Engineer: What is the starting design, and how does it sit on the target, a bacterial DUF2442 domain-containing protein?

Target: MVEVNKAKYLGDYVINLSFNNGRSGNVNLEESLFNDKRAAFAVLRDKSEFSKFKVEHSTLVWGDEFELAAEYLFFLAFKDDPELQDQFKAWGYVA

Starting nanobody: QVQLQESGGGLVQAGGSLKLSCTASGLTVSTSNMGWFRQIARKKREFVASIRGISGYTNYLDSVKGRFIISRDDAKNTLYLQMNSLKPEDTAVYYCAASEPGPFSRRLEDFEYWGQGTQVTVSS

This is the structural model for those sequences.
């Protein structure tokens, strides 16, 4: 089970994440925030609100209502890794 | 296409238990963001419980914490809500809801897929 251990804000919509499997990487959430039509994403397009994330329950959380799946964050960080494509397919993030 | 079908509702006396099921097709329950909402007559649907993607992190409405348990079964592609210590105020139509793998929100408007609901009636 993928878990976020640490998160460091790098500015803009970029966060450095460390995961429980020993991997770390940068996630840029700009595309996710601006292309998703769901209302929860609109508030996070404001960088001052975006920067208020916390690591809770092994993932990134904003307030009480919005959080990102740790598997989604892991997918965004490592989406081009050929060794992980079968896992990403099983998770439903790739065809 | 995604379909969600609830079952397990019914009439139960206060203090009793029911277990709701939501069987899915067109999405994978164990990797999707899944939740239960309920609608008390003439009110907006309210959040009851959710389970997030593969991590399985759960959230609950404060008034049901300790009484309700959300869970899932990968082999049956089914989401459950175990409801214990039921009270008359839990009377509602219960809806299963889902969103695609990825970002998660507990807000009603952010769930993409819905079942048709199952009635739970708790008598005093």
């Amino acid at each position: 089970m993928v878990e976020v251990n640490k998160a460091k804000y790098l500015g803009d919509y970029v966060i450095n994440l460390s995961f429980n499997n020993g991997r770390s990487g940068n996630v840029n959430l700009e595309e996710s925030l601006f292309n998703d039509k769901r209302a929860a994403f609109a508030v996070l397009r404001d960088k001052s609100e975006f920067s208020k994330f916390k690591v809770e329950h092994s993932t990134l959380v904003w307030g009480d209502e919005f959080e990102l799946a740790a598997e989604y964050l892991f997918f965004l960080a490592f989406k081009d890794d050929p060794e992980l494509q079968d896992q990403f397919k099983a998770w439903g993030y790739v065809a | 296409q995604v379909q969600l079908q609830e079952s397990g509702g019914g009439l139960v006396q206060a203090g009793g238990s029911l277990k709701l099921s939501c069987t899915a097709s067109g999405l994978t329950v164990s990797t999707s963001n899944m939740g239960w909402f309920r609608q008390i007559a003439r009110k907006k649907r309210e959040f009851v419980a959710s389970i997030r993607g593969i991590s399985g992190y759960t959230n609950y409405l404060d008034s049901v914490k300790g009484r309700f348990i959300i869970s899932r079964d990968d082999a049956k592609n089914t989401l459950y809500l175990q409801m214990n210590s039921l009270k008359p105020e839990d009377t509602a139509v219960y809806y299963c809801a889902a969103s695609e793998p990825g970002p998660f929100s507990r807000r009603l408007e952010d769930f993409e897929y819905w079942g048709q609901g199952t009635q739970v009636t708790v008598s005093s």

Analyst: The model cannot place it reliably. All structures and binding effects here are computed, with nothing measured in an assay. Residues are numbered sequentially along each chain, not by an antibody scheme.

Engineer: With that as the baseline, what about arginine in place of Phe104, in the binder's CDR3 loop?

Analyst: Phe104 has no established partner. The design is a poorer predicted binder and remains unplaced, so contacts cannot say why.

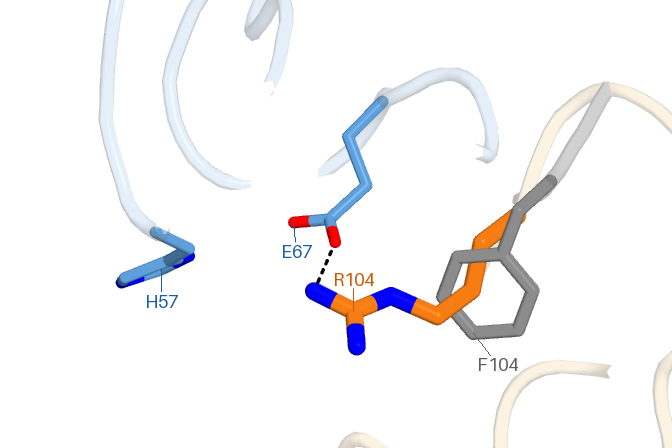
Arginine (orange) in place of Phe104 (gray), with target His57 and Glu67 (blue). Only one of the repeated predictions is pictured each time, with dashes for its possible hydrogen bonds; only those that persist from model to model count as bonds in the text.

Engineer: And asparagine in place of Asp110, also in CDR3?

Analyst: What Asp110 touches is uncertain. Predicted binding is about unchanged without its charge, and the pose stays unsettled. The swap is not kept.

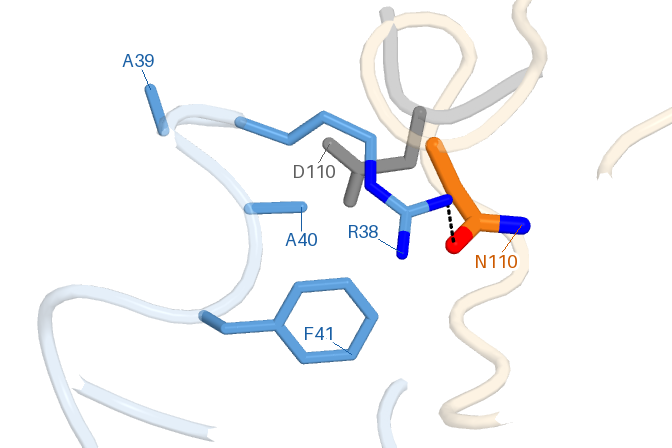
Asparagine in place of Asp110, with target Arg38 through Phe41.

Engineer: Tryptophan in place of Arg52, in CDR2?

Analyst: Arg52 has no assignable contacts either. The modelled interaction gets weaker, with no dependable structure to explain it.

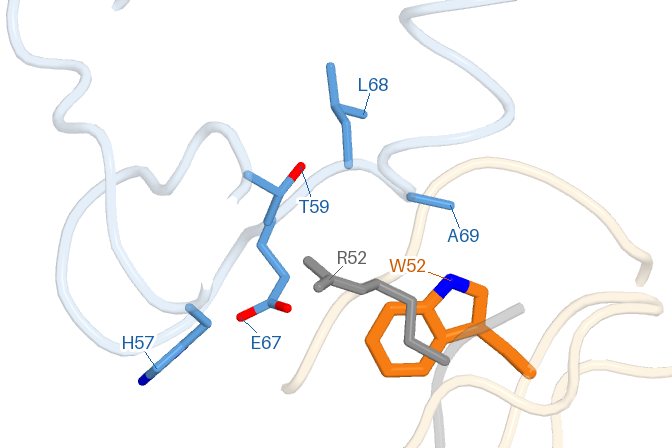
Tryptophan in place of Arg52, with target His57 and Glu67.

Engineer: What about lysine in place of Arg52, tryptophan in place of CDR2's Ser55 and arginine in place of Phe104?

Analyst: Their original partners are unknown. The design comes out behind in the prediction, still unplaced. Arg104 was unfavorable alone and may contribute.

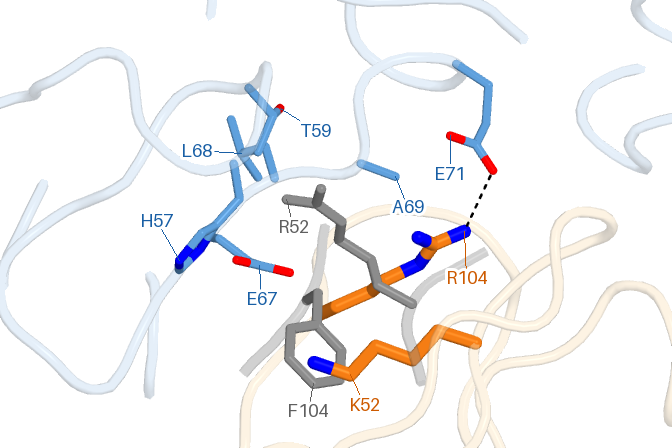
Arginine in place of Phe104 and lysine in place of Arg52, with target His57 and Glu67.

Engineer: Glutamate in place of Pro103, in CDR3?

Analyst: The proline's surroundings are unresolved. This swap is predicted to diminish binding, and no clear pose emerges to suggest a cause.

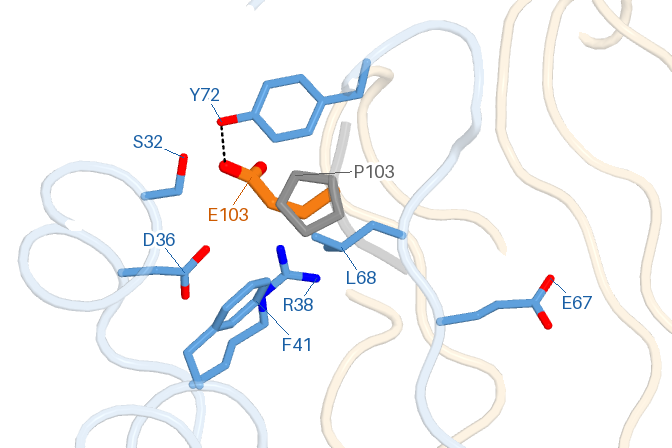
Glutamate in place of Pro103, with target Arg38, Phe41 and Leu68.

Engineer: Asparagine in place of both CDR2's Gly53 and CDR3's Phe104, plus lysine in place of Asp110?

Analyst: None has a defined contact. Together the swaps give a poorer predicted binder, again without an interpretable interface.

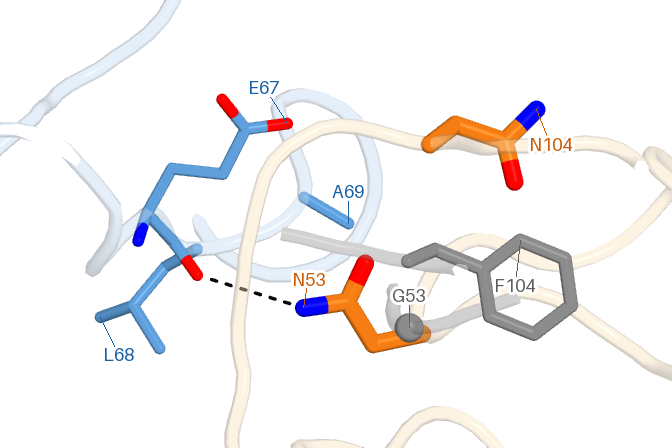
Asparagine in place of Phe104 and Gly53, with the old binder overlaid on the new pose beside target Glu67 through Ala69.

Engineer: Leucine in place of Ile54, in CDR2?

Analyst: Ile54 cannot be located against the target. The prediction stays roughly level, plausibly because the side chains are similar. Placement remains uncertain, and the start is still the baseline.

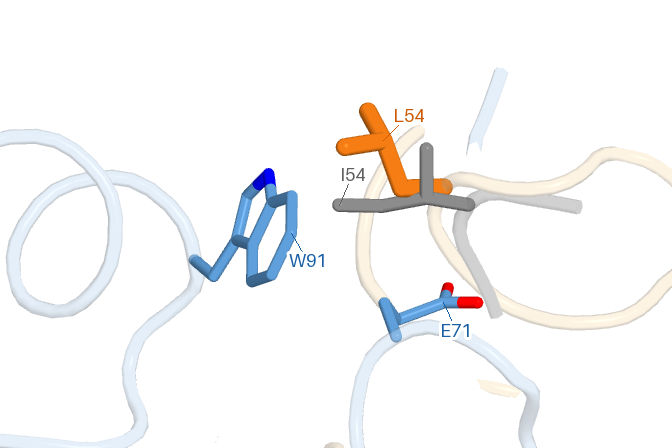
Leucine in place of Ile54, with target Glu71 and Trp91.

Engineer: Valine in place of Ile54, isoleucine in place of Pro103 and leucine in place of CDR3's Arg107?

Analyst: All begin without known partners. The design comes out ahead in the prediction and becomes the baseline, now with a defined pose. Val54 rests against target Met1 and Glu71. Ile103 meets target Arg38, Ala40, Phe41 and Leu68, while Leu107 meets Ala39, Ala40, Glu65 and Phe66. Covering this partly nonpolar surface probably anchors CDR3, though no single swap can take the credit.

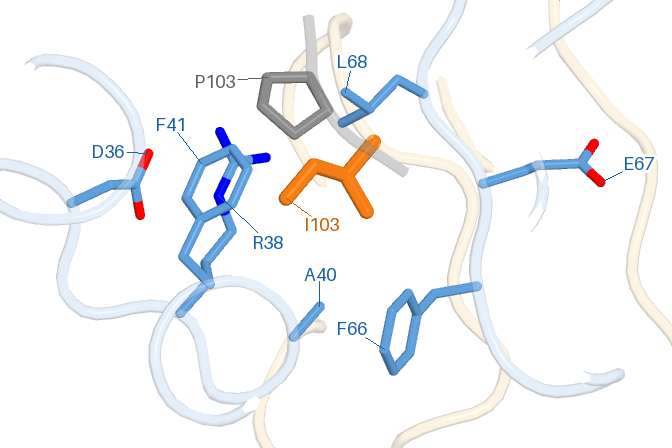
Isoleucine in place of Pro103, with target Arg38, Ala40, Phe41 and Leu68.

Engineer: Lysine in place of Glu100, in CDR3?

Analyst: Glu100 grazes target Arg38. The modelled interaction weakens and the pose becomes unreliable. Reversing the charge near that arginine may be costly in this baseline, but the contact is thin evidence.

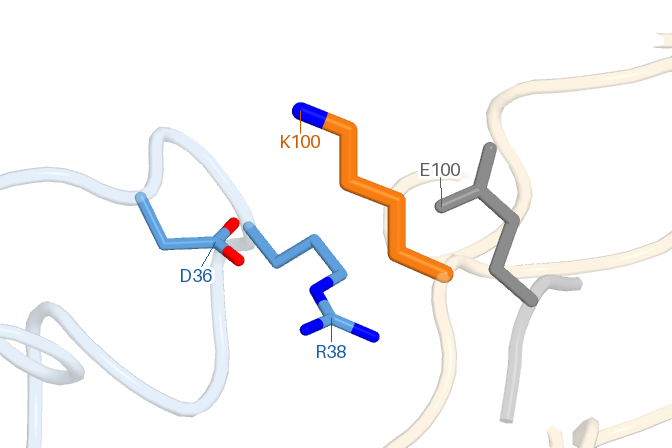
Lysine in place of Glu100, with target Asp36 and Arg38.

Engineer: Tyrosine in place of Arg52, with lysine in place of CDR3's Ser105?

Analyst: Arg52 forms a salt bridge with target Glu67 and a hydrogen bond to His57's backbone. Ser105 brushes target Glu65 and Phe66. The pair is predicted to diminish binding, and the pose is lost. Removing the salt bridge is a plausible cause, though not an isolated one.

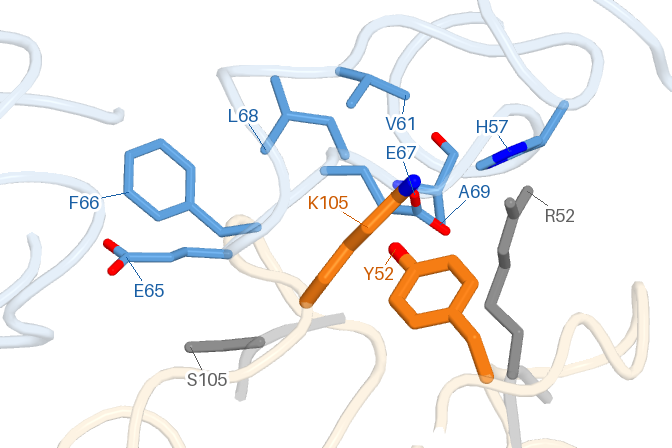
Tyrosine in place of Arg52 and lysine in place of Ser105, overlaid on the earlier pose beside target His57, Glu65, Phe66 and Glu67.

Engineer: Tryptophan in place of Phe111, in CDR3?

Analyst: Phe111 makes no lasting contact with the target. The modelled interaction gets much stronger, and the swap is kept. Trp111 has no consistent partner either, but binder Ile103 gains target Tyr72 and binder Glu109 gains Ala39. Meanwhile, binder Tyr57 loses its hydrogen bond to target His57, and Phe104 leaves target Ala69. The larger ring may support the loop's shape, which would be an indirect effect.

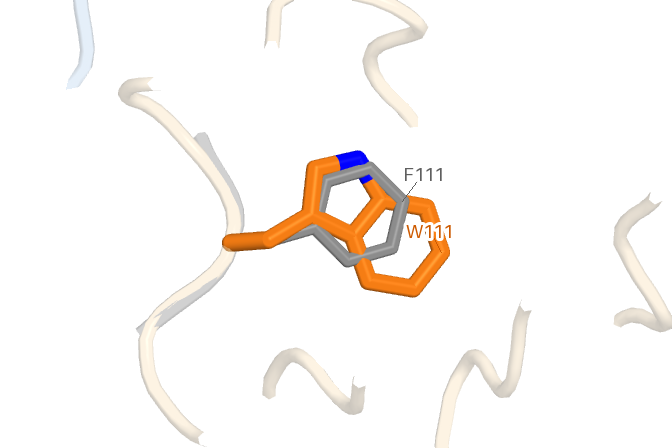
Tryptophan in place of Phe111, with no target residue near enough to draw.

Engineer: Leucine in place of Phe104?

Analyst: Phe104 lies against target Glu67, their backbones hydrogen-bonded. The design is a far poorer predicted binder. Leucine keeps both interactions. Ile103 loses target Tyr72, while binder Ser55 gains Met1 and Tyr57 regains its bond to His57. These shifts do not readily explain so large a drop.

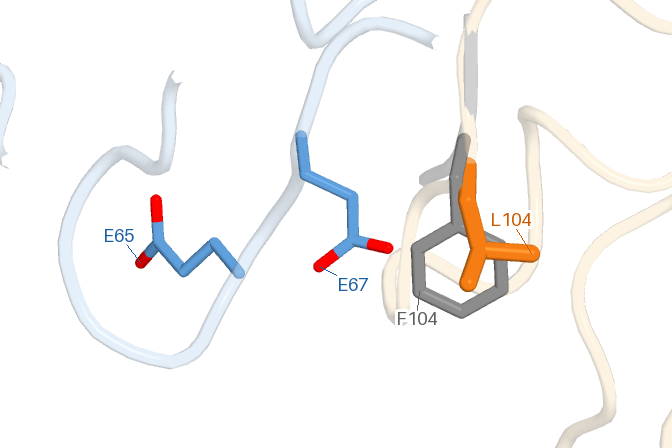
Leucine in place of Phe104, with target Glu65 and Glu67.

Engineer: Aspartate in place of CDR2's Tyr57, isoleucine in place of Phe104 and asparagine in place of Asp110?

Analyst: Tyr57 leans on target His57, and Phe104 on Glu67. Asp110 sits against target Arg38 and Ala39, hydrogen-bonding to the backbone of Ala39 and Ala40. The design falls far behind in the prediction and has no trustworthy pose. Disturbing several anchors at once may be responsible.

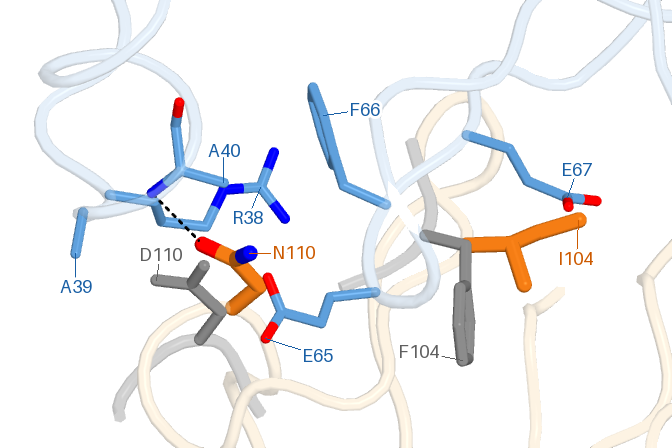
Asparagine in place of Asp110 and isoleucine in place of Phe104, with target Arg38, Ala39, Ala40 and Glu67.

Engineer: Isoleucine in place of CDR3's Pro101, with tyrosine in place of Phe104?

Analyst: Pro101 touches target Tyr93, and Phe104 holds Glu67. The modelled interaction gets much weaker. Both positions keep their partners, adding target Gly92 and Ala69 respectively, while Ile103 loses Tyr72. Losing proline's rigidity or accommodating a hydroxyl could be the cost.

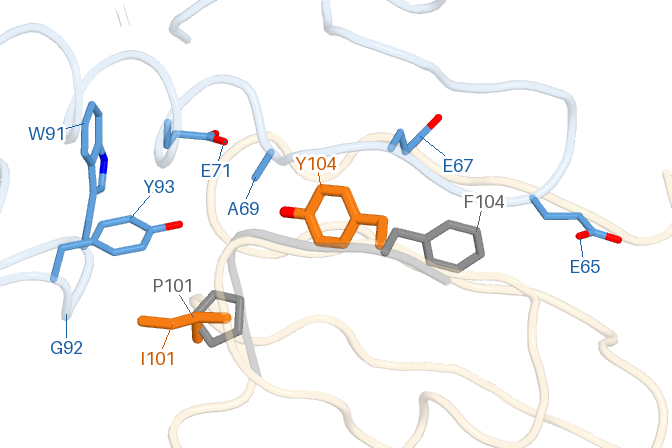
Tyrosine in place of Phe104 and isoleucine in place of Pro101, with target Glu67, Ala69, Gly92 and Tyr93.

Engineer: Tryptophan in place of Phe104?

Analyst: Phe104 still pairs with target Glu67. This swap is predicted to boost binding and joins the baseline. Trp104 keeps the backbone bond and spreads across target Glu65, Phe66 and Glu67, so its broad ring probably covers that strand better. Ile103 loses Tyr72 here too, suggesting that contact is dispensable.

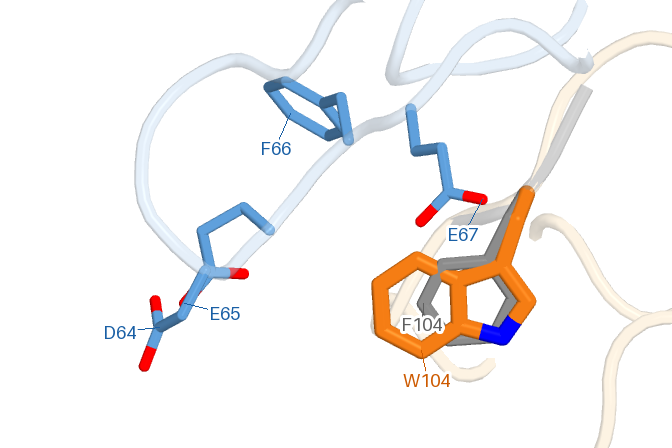
Tryptophan in place of Phe104, with target Asp64 through Glu67.

Engineer: Isoleucine in place of CDR1's Thr31, with lysine in place of Glu100?

Analyst: Thr31 skims target Ala90 and Trp91, as Glu100 does Arg38. The result is a better predicted binder, and both swaps carry forward. Ile31 settles against Trp91, Lys100 hardly reaches Arg38, and binder Arg106 gains a hydrogen bond to target Asp64's backbone. Nonpolar contact with Trp91 may help. Lysine alone was unfavorable in an earlier baseline, so its role here is unclear.

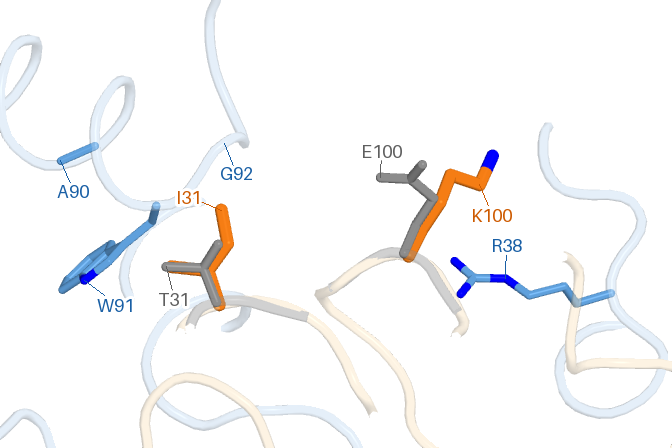
Isoleucine in place of Thr31 and lysine in place of Glu100, with target Arg38, Ala90 and Trp91.

Engineer: Glycine in place of Ser55, with tyrosine in place of CDR3's Arg106?

Analyst: Ser55 just reaches target Met1. Arg106 bonds to Asp64's backbone and lies along target Glu65, backbone bonded to backbone. The design comes out far behind in the prediction. Tyr106 loses those bonds and only brushes Glu65. Ile103 gains target Ala40, but Trp104 loses Glu65 and Phe66, and binder Gly102 loses its bond to Tyr93. Arginine likely suits this acidic stretch, though glycine's flexibility may also matter.

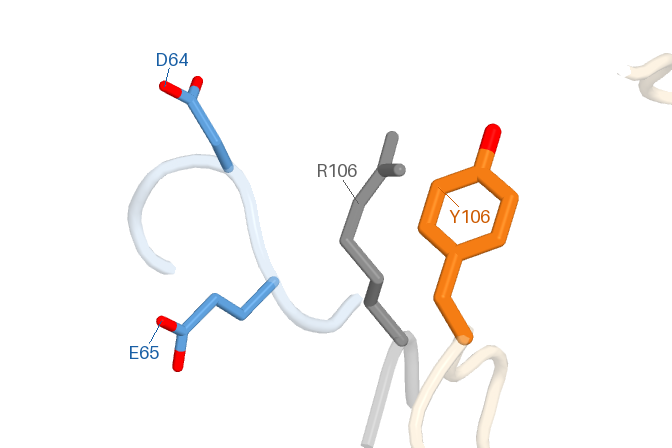
Tyrosine in place of Arg106, with target Asp64 and Glu65.

Engineer: Arginine in place of Tyr57, with phenylalanine in place of Ile103?

Analyst: Tyr57 touches and hydrogen-bonds to target His57, while Ile103 nestles among Arg38, Phe41 and Leu68. The modelled interaction gets weaker. Arg57 stays against His57, trading the hydrogen bond for a salt bridge to Glu67. Phe103 adds target Ala40, Leu44 and Phe66, and binder Lys100 nears the likewise positive Arg38. Crowding or repulsion may outweigh the gains.

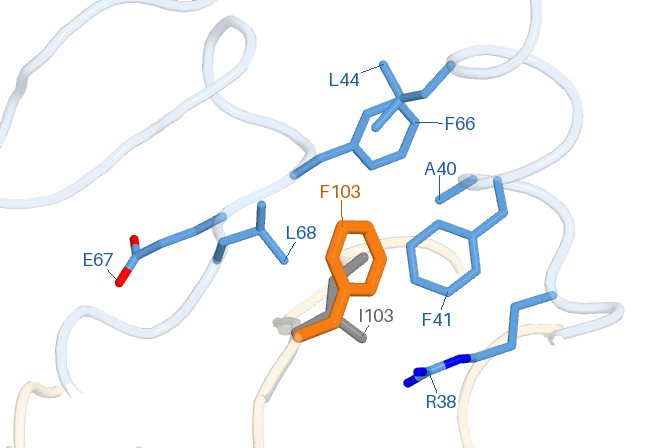
Phenylalanine in place of Ile103, with target Arg38, Phe41, Leu44, Phe66 and Leu68.

Engineer: Tyrosine in place of Ile103?

Analyst: Ile103 again starts against target Arg38, Phe41 and Leu68. The swap is predicted to diminish binding greatly. Tyrosine keeps those partners and adds Ala40, Phe66 and Glu67, so lost contact is not the explanation. The site may accommodate a ring poorly, especially one with a hydroxyl to bury.

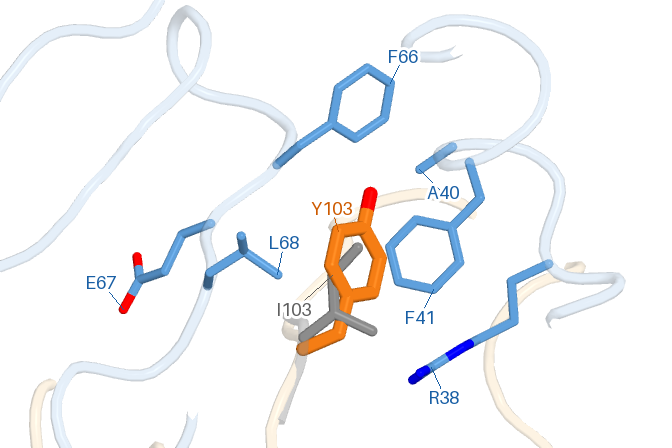
Tyrosine in place of Ile103, with target Arg38, Phe41, Phe66 and Leu68.

Engineer: Which design is best overall?

Analyst: The baseline carrying Ile31, Val54, Lys100, Ile103, Trp104, Leu107 and Trp111 is a far better predicted binder than the start, with a confidently modelled interface.

Final design: QVQLQESGGGLVQAGGSLKLSCTASGLTVSISNMGWFRQIARKKREFVASIRGVSGYTNYLDSVKGRFIISRDDAKNTLYLQMNSLKPEDTAVYYCAASKPGIWSRLLEDWEYWGQGTQVTVSS

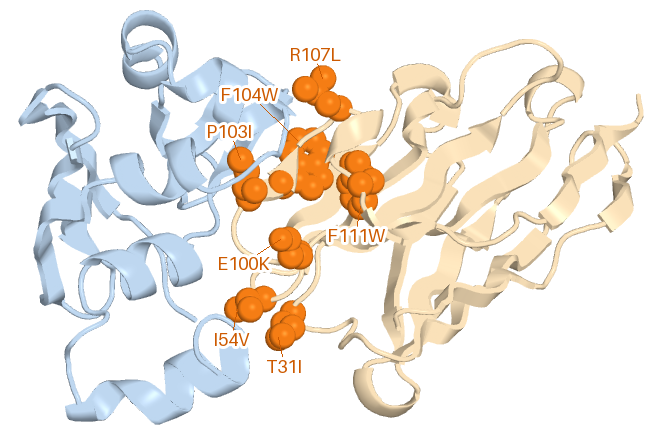
The final complex, with the target pale blue, the binder pale orange and side chains changed from the start as orange spheres.

Engineer: So what does this target want from a binder?

Analyst: The predictions favor a CDR3 that hydrogen-bonds backbone to backbone along target Glu65 to Ala69, through Gly102, Trp104 and Arg106. They favor a broad aromatic at 104, aliphatic side chains at 103 and 107 against target Phe41, Leu68 and Phe66, and tryptophan at 111, apparently as indirect support.

Around that core, the preferred design sets nonpolar Ile31 and Val54 against target Trp91, and Pro101 against Tyr93. Its polar anchors are Arg52 to target Glu67, Tyr57 to His57, Arg106 to Asp64's backbone, and Asp110 to the backbone of Ala39 and Ala40. Support for these comes mostly from contacts and combined swaps.

The predictions argue against leucine or arginine at 104, tyrosine or glutamate at 103 and, less certainly, phenylalanine at 103 or replacing the polar anchors. Avoid adding bulk merely to touch more of the target, since several designs do so and are poorer predicted binders.